The target is a nicotinamide-nucleotide amidase from Actinomycetes, or possibly one domain of it. The site is an exposed β-strand, together with the helices and loops beside it.

Target sequence: MSSAEEVVRGLIDRGRSVAAAESLTGGLVCAALTSVPGASAVVRGGVVVYATELKASLAGVPPSVLDADGPVAASTAAAMAAGVRSRLGADIGLATTGVAGPDPQDGHPPGTVHVAVATADGVRVRSFTGADALPGGRDEVRAATVEAVLALLSEV

Starting binder: GKENPNAPIYIIKYKGFDEELWEALAHIMDEAEKKGISIEMDQEEFEEYAEKNKDDDDDDDDDD

Predicted complex (target, then binder):
């Protein structure tokens, strides 16, 4: 059973809905979730907030967070998850932001990634930076990010 | 994709989470990220942190 199958089945069993705000993954999280039969019962939808300002306007990230921390930060990932949860009316919000490469972004090397999950009970962020950066090329970083946010989701 | 469960994780537990507590959440995560450490705060710990950030310019926080 794939990670997405386990996650979606668990959401169905618990009656919990999910929404995603995606940056570097470009829709791959939503694609993974919706690939599972029955996902329409639990997946509310998602937004791809690839440009920085869209993180505020579509995902509800406070502009002060973007001004202070930029688009690639743990705080930004947390705000994206909380914002998309609220705006799409889901029980659970997911977020992915980071640098897929090959070029760095704002001084962050490729493989710098933050994934977040927000619920009514709080927020979780896992950060892959420095020595913990996700390895590989652009496609590998994006795919690993999907697996990382699904793994984090399985914890709530 | 080899998942690395050892990468730092930041867990902030708060029932009734709303965006008005965002400043405290962001501050906690920025500090943890700078240190490269995992953190976990329960509701009491988070409420205590949020209260301190509201009042950190007030009275006698300068004990030095």
């Amino acid at each position: 059973m794939s990670s997405a199958e386990e996650v979606v089945r668990g959401l169905i069993d618990r009656g919990r809905s999910v929404a995603a705000a995606e940056s570097l993954t470009g829709g791959l999280v939503c694609a993974a979730l919706t690939s599972v039969p029955g996902a329409s019962a639990v997946v509310r939808g998602g937004v791809v907030v690839y440009a920085t300002e869209l993180k505020a306007s579509l995902a509800g990230v406070p502009p002060s967070v973007l001004d202070a921390d930029g688009p690639v930060a743990a705080s930004t990932a947390a705000a994206m998850a909380a914002g998309v949860r609220s705006r799409l009316g889901a029980d659970i919000g997911l977020a992915t932001t980071g640098v897929a490469g090959p070029d760095p972004q704002d001084g962050h090397p490729p493989g710098t990634v933050h994934v977040a999950v927000a619920t009514a009970d709080g927020v979780r962020v896992r950060s892959f930076t420095g020595a913990d950066a996700l390895p590989g090329g652009r496609d590998e970083v994006r795919a690993a990010t999907v697996e990382a946010v699904l793994a984090l989701l399985s914890e709530v | 994709g080899k998942e690395n469960p050892n990468a730092p994780i930041y867990i902030i537990k708060y029932k009734g989470f709303d965006e008005e507590l965002w400043e405290a959440l962001a501050h906690i995560m920025d500090e943890a990220e700078k240190k490269g450490i995992s953190i976990e705060m329960d509701q009491e710990e988070f409420e205590e942190y949020a209260e301190k950030n509201k009042d950190d310019d007030d009275d006698d926080d300068d004990d030095d």

Nothing here has been made or assayed, so every structure and every effect on binding is a prediction.

At the start, binder residues 8 to 14 pair backbone to backbone with target residues D121 to S127. The binder's N-terminal loop lies against the target's R126, F128 and D132, while its helix faces the target's P62, A74, A78 and A79. Each design applies mutations to the running best, initially the starting binder, and is compared with it.

What happens with P5→Q, Y10→L, K15→Y and E33→W together? Predicted binding is much weaker, and the binder cannot be placed reliably. Its Y10 had rested against the target's A74, V125 and S127, and its P5 had made a backbone hydrogen bond to the target's R126. The other two positions were marginal. Leucine may fill the ring's space poorly, but no one mutation can be singled out.

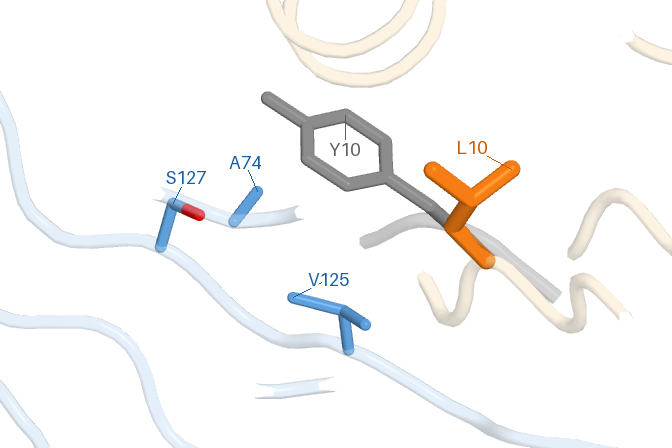
Y10→L beside the target's A74, V125 and S127, with the old side chain gray, the new one orange and target residues blue. Only one of the repeated predictions is pictured each time, with dashes for its possible hydrogen bonds; only those that persist from model to model count as bonds in the text.

How does the binder fare with I11→L, Y14→I, A26→L and M29→G? The set is predicted to be strongly deleterious, leaving no trustworthy complex. Glycine removes the helix side chain that covered the target's A74, A78 and V125, and it tends to destabilize helices. That is a plausible cause, though the binder also changes at I11 and Y14, which met the target's R124 and D121, and at A26, near its S75.

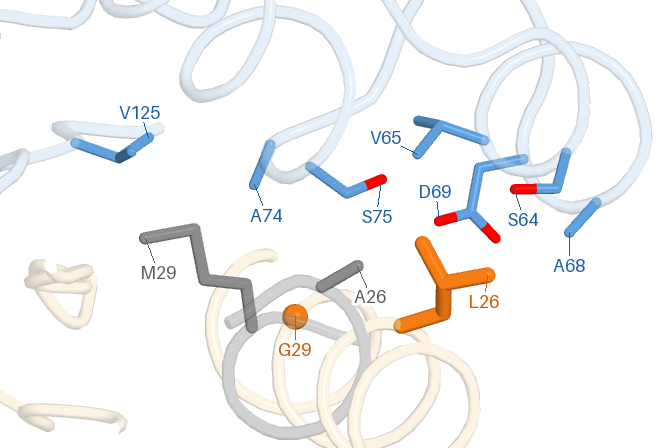
M29→G and A26→L with the target's V65, A74, S75 and V125.

What does A7→V do alone? Predicted binding is weaker. Valine keeps this loop position's contacts with the target's R126, F128 and D132, but the binder's N4 loses its hydrogen bond to D132. The branched side chain may nudge the loop out of position.

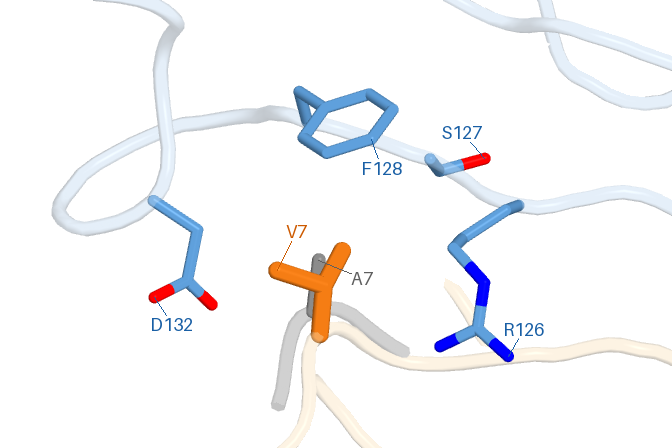
A7→V with the target's R126, F128 and D132.

What about P5→E, A7→S, I9→N and A26→K? Predicted binding is far weaker, with no dependable placement. The binder's P5, A7 and I9 all met the target's R126, and all become polar. Losing nonpolar cover for that arginine's stem and the nearby F128 could contribute, as could the new helix lysine near the target's S75.

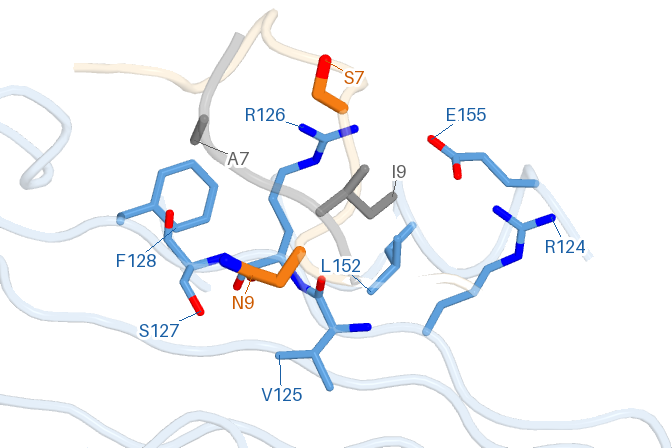
A7→S and I9→N, overlaid on the earlier pose, with the target's R126 and F128.

What is the effect of E19→L, in the binder's helix? It is predicted to be neutral. Glutamate had no steady contact, and leucine now reaches the target's P62. This nonpolar contact may be too peripheral to matter.

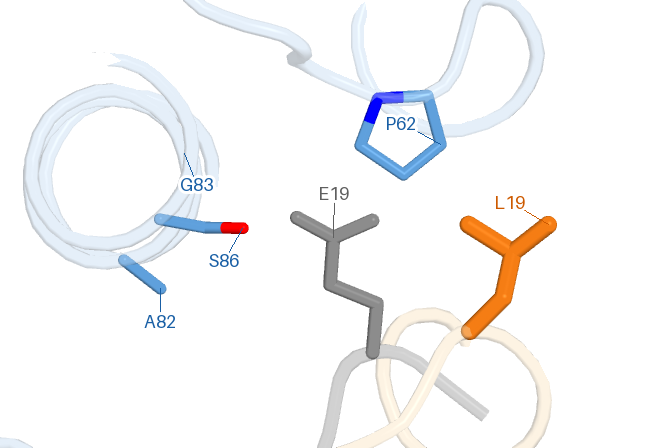
E19→L near the target's P62 and A82.

What follows from P8→L, at the start of the binder's strand? The mutation is predicted to be strongly deleterious. Its backbone bond to the target's S127 survives, but the neighbors suffer: the binder's N4 loses the target's D132, A7 loses its bond to R126, and Y10 loses its contact with S127. Proline restricts the backbone, so it may have been holding this stretch in shape.

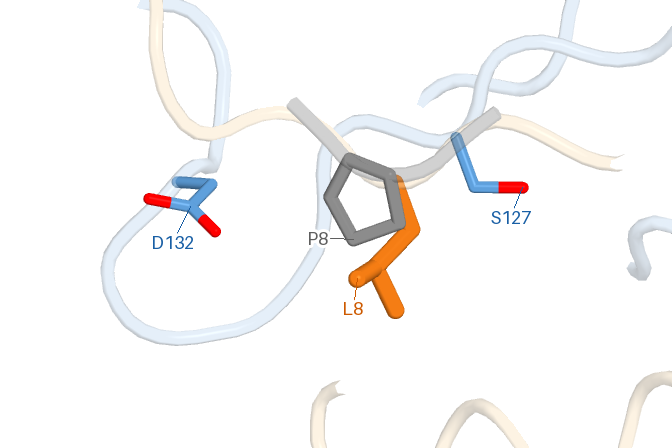
P8→L with the target's S127 and D132.

How do I9→L, Y10→M, G16→V and W22→Y combine? The net effect is predicted to be neutral. Leucine still meets the target's R126, and valine makes no steady contact. Methionine keeps the backbone pairing, but its side chain retains only the target's A74, while the new tyrosine keeps P62 and loses A78 and A79. New contacts from the binder's Y14, L25 and E33, to the target's D121, V123 and A74 respectively, may offset these losses.

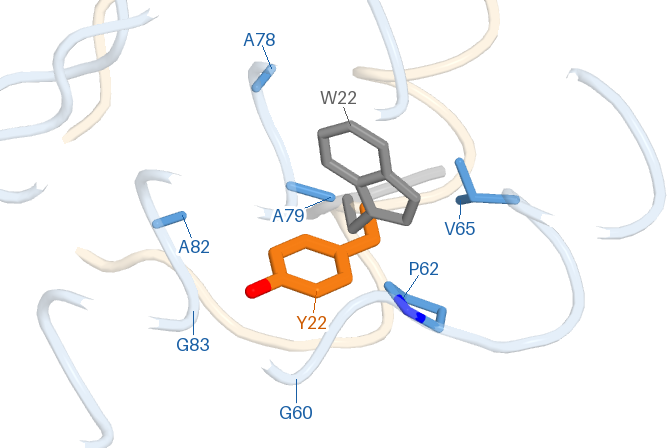
W22→Y with the target's P62, A78 and A79.

Where do N4→A, P8→L, I9→T and F17→Y lead? They lead to weaker predicted binding. Alanine cannot make asparagine's hydrogen bond to the target's D132, and the binder's A7 and Y10 again lose contacts, much as with P8→L alone. Threonine gains a hydrogen bond to the target's R126, tyrosine reaches its A82, and the binder's L25 settles against its V123. These gains may explain why the drop is smaller than with P8→L alone.

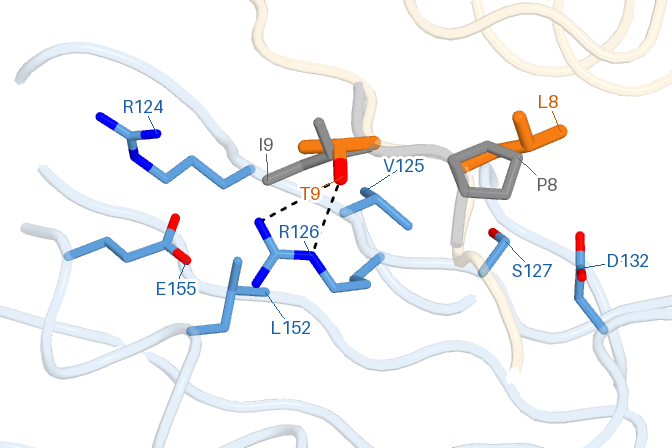
I9→T and P8→L with the target's R126, S127 and D132.

What comes of I12→T, F17→D, L25→H and E33→D? Predicted binding is much weaker, and the binder's position is uncertain. Its I12 paired with the target's V123 through the backbone, while the others had faint contacts or none. Three hydrophobic side chains become polar, which could unsettle the binder's own core, but the contacts do not establish a cause.

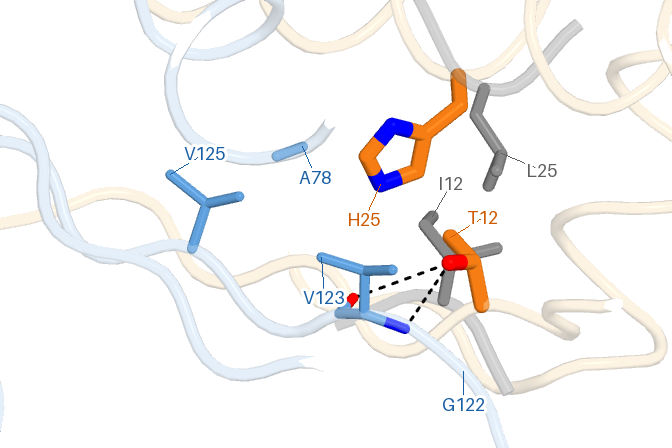
I12→T and L25→H with the target's A78, V123 and V125.

How does the binder respond to G1→P, A7→E, I12→W and G16→D? These are predicted to be highly deleterious, with no credible complex. Glutamate puts a negative charge where the binder's A7 touched the target's acidic D132, and tryptophan adds bulk to the strand opposite the target's V123. Either might be responsible, as might the loss of the two flexible glycines, which had little contact.

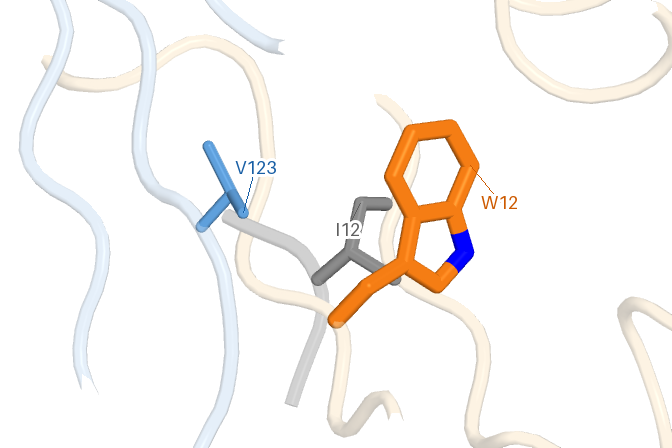
I12→W beside the target's V123.

What does Y10→R do by itself? Predicted binding is far weaker, and no reliable placement remains. Here a single mutation accounts for the result. The tyrosine ring lay against the target's A74, V125 and S127, and this largely nonpolar patch probably offers an arginine's charge no suitable partner.

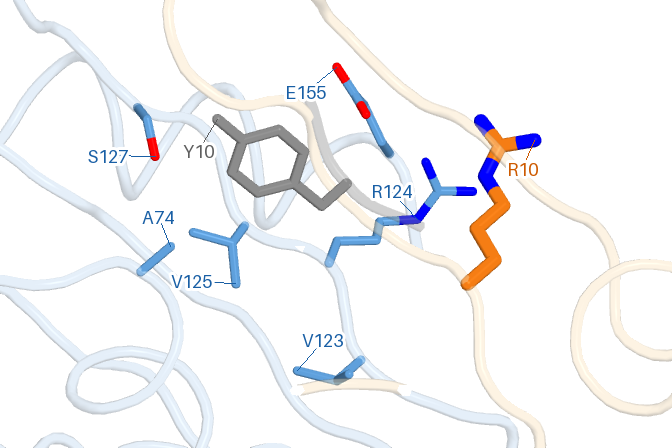
Y10→R, overlaid on the earlier pose, with the target's A74, V125 and S127.

And Y10→F? This one is predicted to be neutral. Phenylalanine keeps the same side-chain contacts and the backbone bond to the target's V125. The hydroxyl therefore looks dispensable, and what the position seems to need is a sizable nonpolar surface.

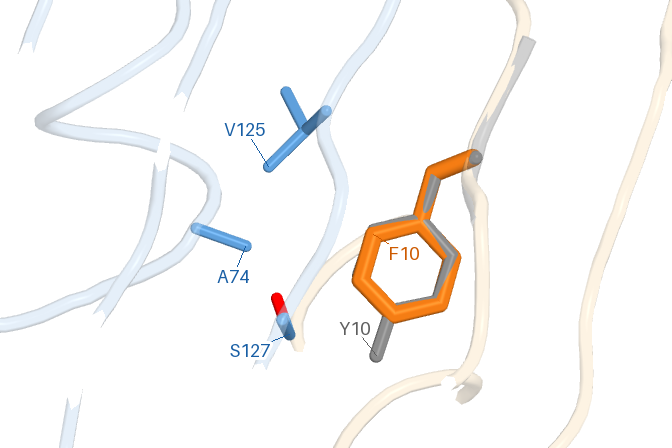
Y10→F with the target's A74, V125 and S127.

What results from E3→T, A7→I, I11→G and E19→N? Much weaker binding is predicted, and the complex is no longer well defined. Glycine removes the side chain that met the target's R124 and may loosen the binder's strand. Isoleucine is branched like the valine tried earlier at position 7, so it too is suspect. The two glutamates had little contact.

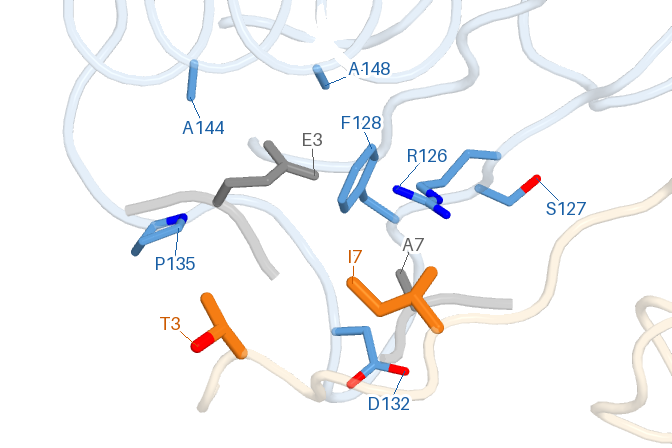
A7→I and E3→T with the target's R126, F128, D132 and A144.

What difference does D30→A make? Predicted binding is essentially unchanged. The binder's helix aspartate sat near the target's D69, and alanine removes that pairing of like charges without adding a contact. The repulsion is probably mild, perhaps because water screens it.

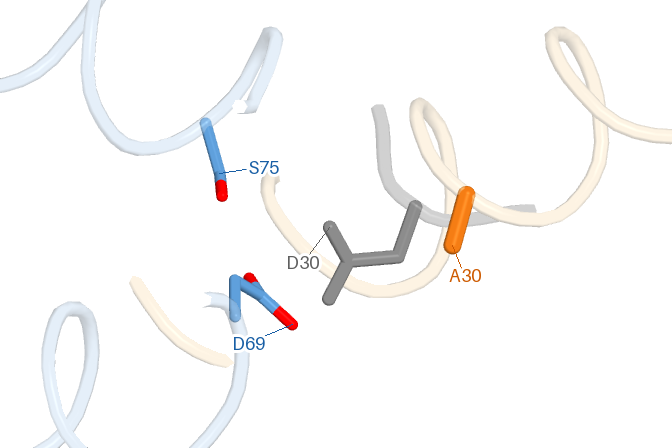
D30→A with the target's D69 and S75.

How does K13→Q, on the binder's strand, turn out? It is predicted to be neutral. Both side chains only graze the target's D121 and G122, and the binder's D30 is no longer close to the target's D69. A flexible polar side chain seems to serve here with or without a charge.

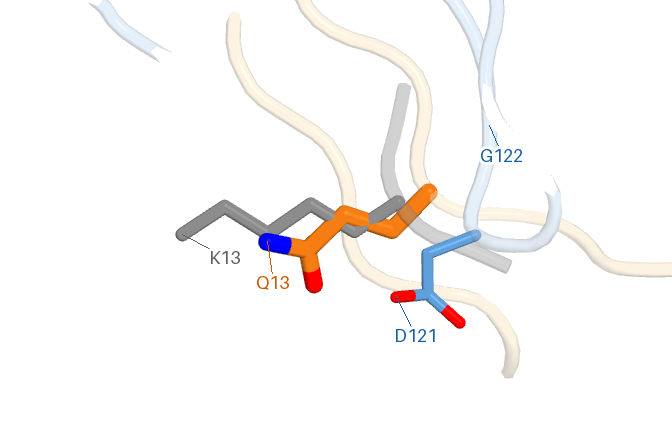
K13→Q with the target's D121 and G122.

What happens under P5→K, I12→A, M29→Q and D30→R? Predicted binding is much weaker, and the binder finds no convincing position. Arginine could in principle pair with the target's D69, but glutamine brings a polar group to its nonpolar A74, A78 and V125. The binder also loses a loop proline and most of a strand side chain, so the causes cannot be separated.

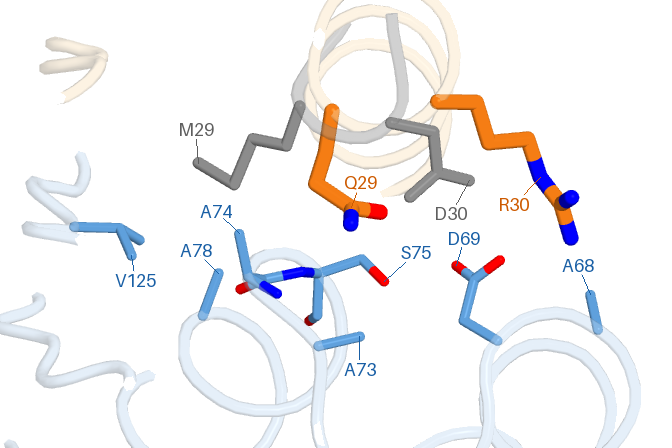
M29→Q and D30→R, overlaid on the earlier pose, with the target's D69, A74, A78 and V125.

What does M29→F bring? Predicted binding is stronger, and this design becomes the running best. Phenylalanine keeps the target's A74 and V125 and trades A78 for S75. A rigid ring may cover these small residues better than flexible methionine does. The binder's D30 also leaves the target's D69, though removing that repulsion was predicted to be neutral earlier.

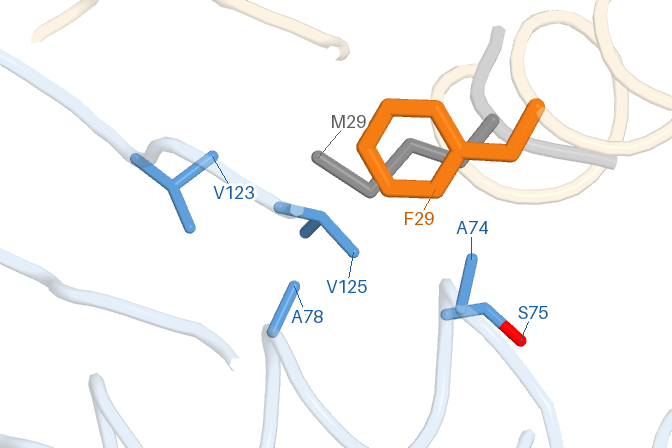
M29→F with the target's A74, S75, A78 and V125.

With F29 in place, what do A7→P, P8→K, I9→T and E23→L do? Together they are predicted to be beneficial, and all are carried into the new running best. Proline rests against the target's R126 and F128, though without alanine's backbone bond to R126 or its contact with D132. Lysine keeps the backbone pairing with the target's S127. Threonine exchanges isoleucine's nonpolar contacts with the target's R126 and L152 for a hydrogen bond to R126. In the helix, leucine lies against the target's S64 and V65, where glutamate had only brushed S64.

The binder's loop also rearranges, with P5 meeting the target's F128 and D132, and N6 making a backbone bond to D132. Proline at position 7 may supply the stiffness given up at position 8, but no mutation can take the credit alone.

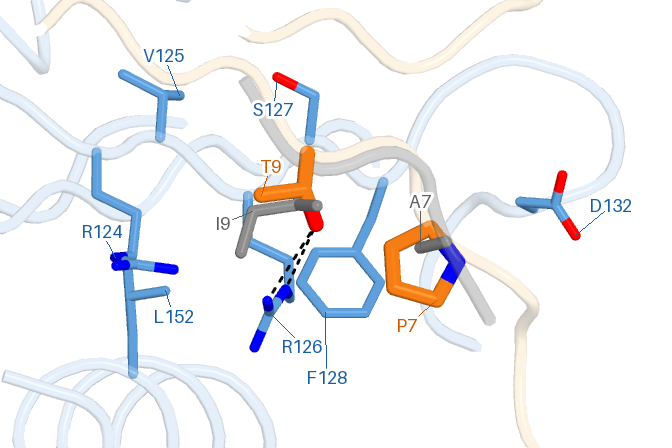
A7→P and I9→T with the target's R126, F128, D132 and L152.

What does K13→I do to this running best? It is predicted to be deleterious and is not kept. Isoleucine skims the target's D121 and G122 just as lysine did, so the contacts do not explain the result. A hydrophobic side chain may simply suit this spot less well than lysine or glutamine.

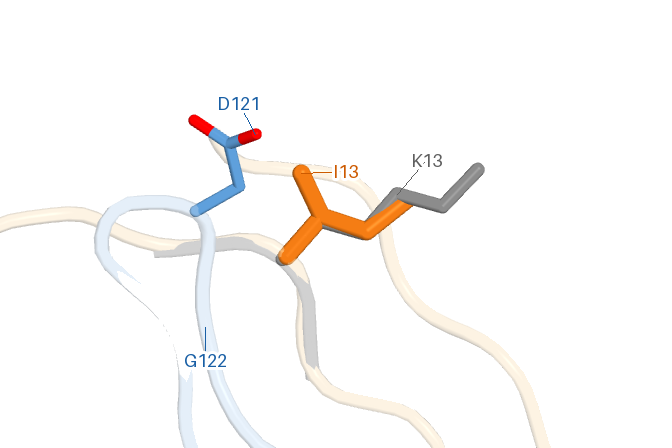
K13→I with the target's D121 and G122.

The best design overall carries A7→P, P8→K, I9→T, E23→L and M29→F. Its predicted binding is much stronger than the starting binder's, and its interface is modelled with confidence.

Final binder: GKENPNPKTYIIKYKGFDEELWLALAHIFDEAEKKGISIEMDQEEFEEYAEKNKDDDDDDDDDD

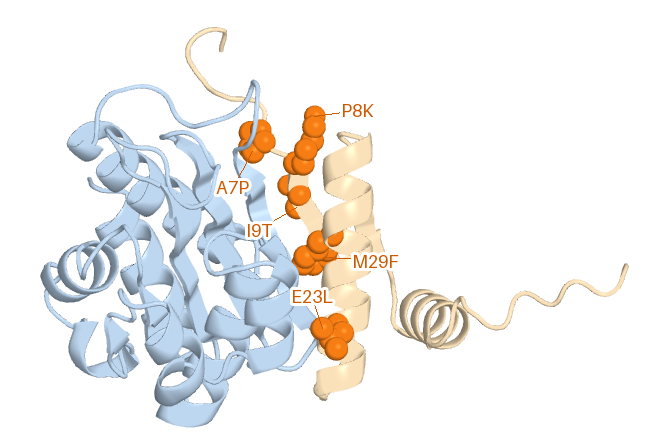
The final complex, with the target pale blue, the binder pale orange and the side chains that differ from the start as orange spheres.

For this target, the predictions favor a binder strand whose positions 8, 10, 12 and 14 pair with the backbone of the target's S127, V125, V123 and D121. They favor large nonpolar side chains over the target's A74 and V125: tyrosine or phenylalanine at binder position 10, and phenylalanine at 29. The best design also has W22 against the target's P62, A78, A79 and A82, L23 against its S64 and V65, and I11 against its R124. On the polar side, the binder's T9 bonds to the target's R126, K15 forms a salt bridge with D121, and E19 bonds to S64. Prolines at binder positions 5 and 7 cover the target's F128. None of these further residues was shown to help on its own.

The predictions disfavor arginine at binder position 10, valine at 7, isoleucine at 13, and leucine in place of the starting proline at 8. Every design that replaced the binder's I11 or I12, or put glycine or glutamine at 29, also had much weaker predicted binding, though always alongside other mutations. Relieving the like charges near the target's D69, or adding a leucine beside its P62, brings no predicted gain by itself.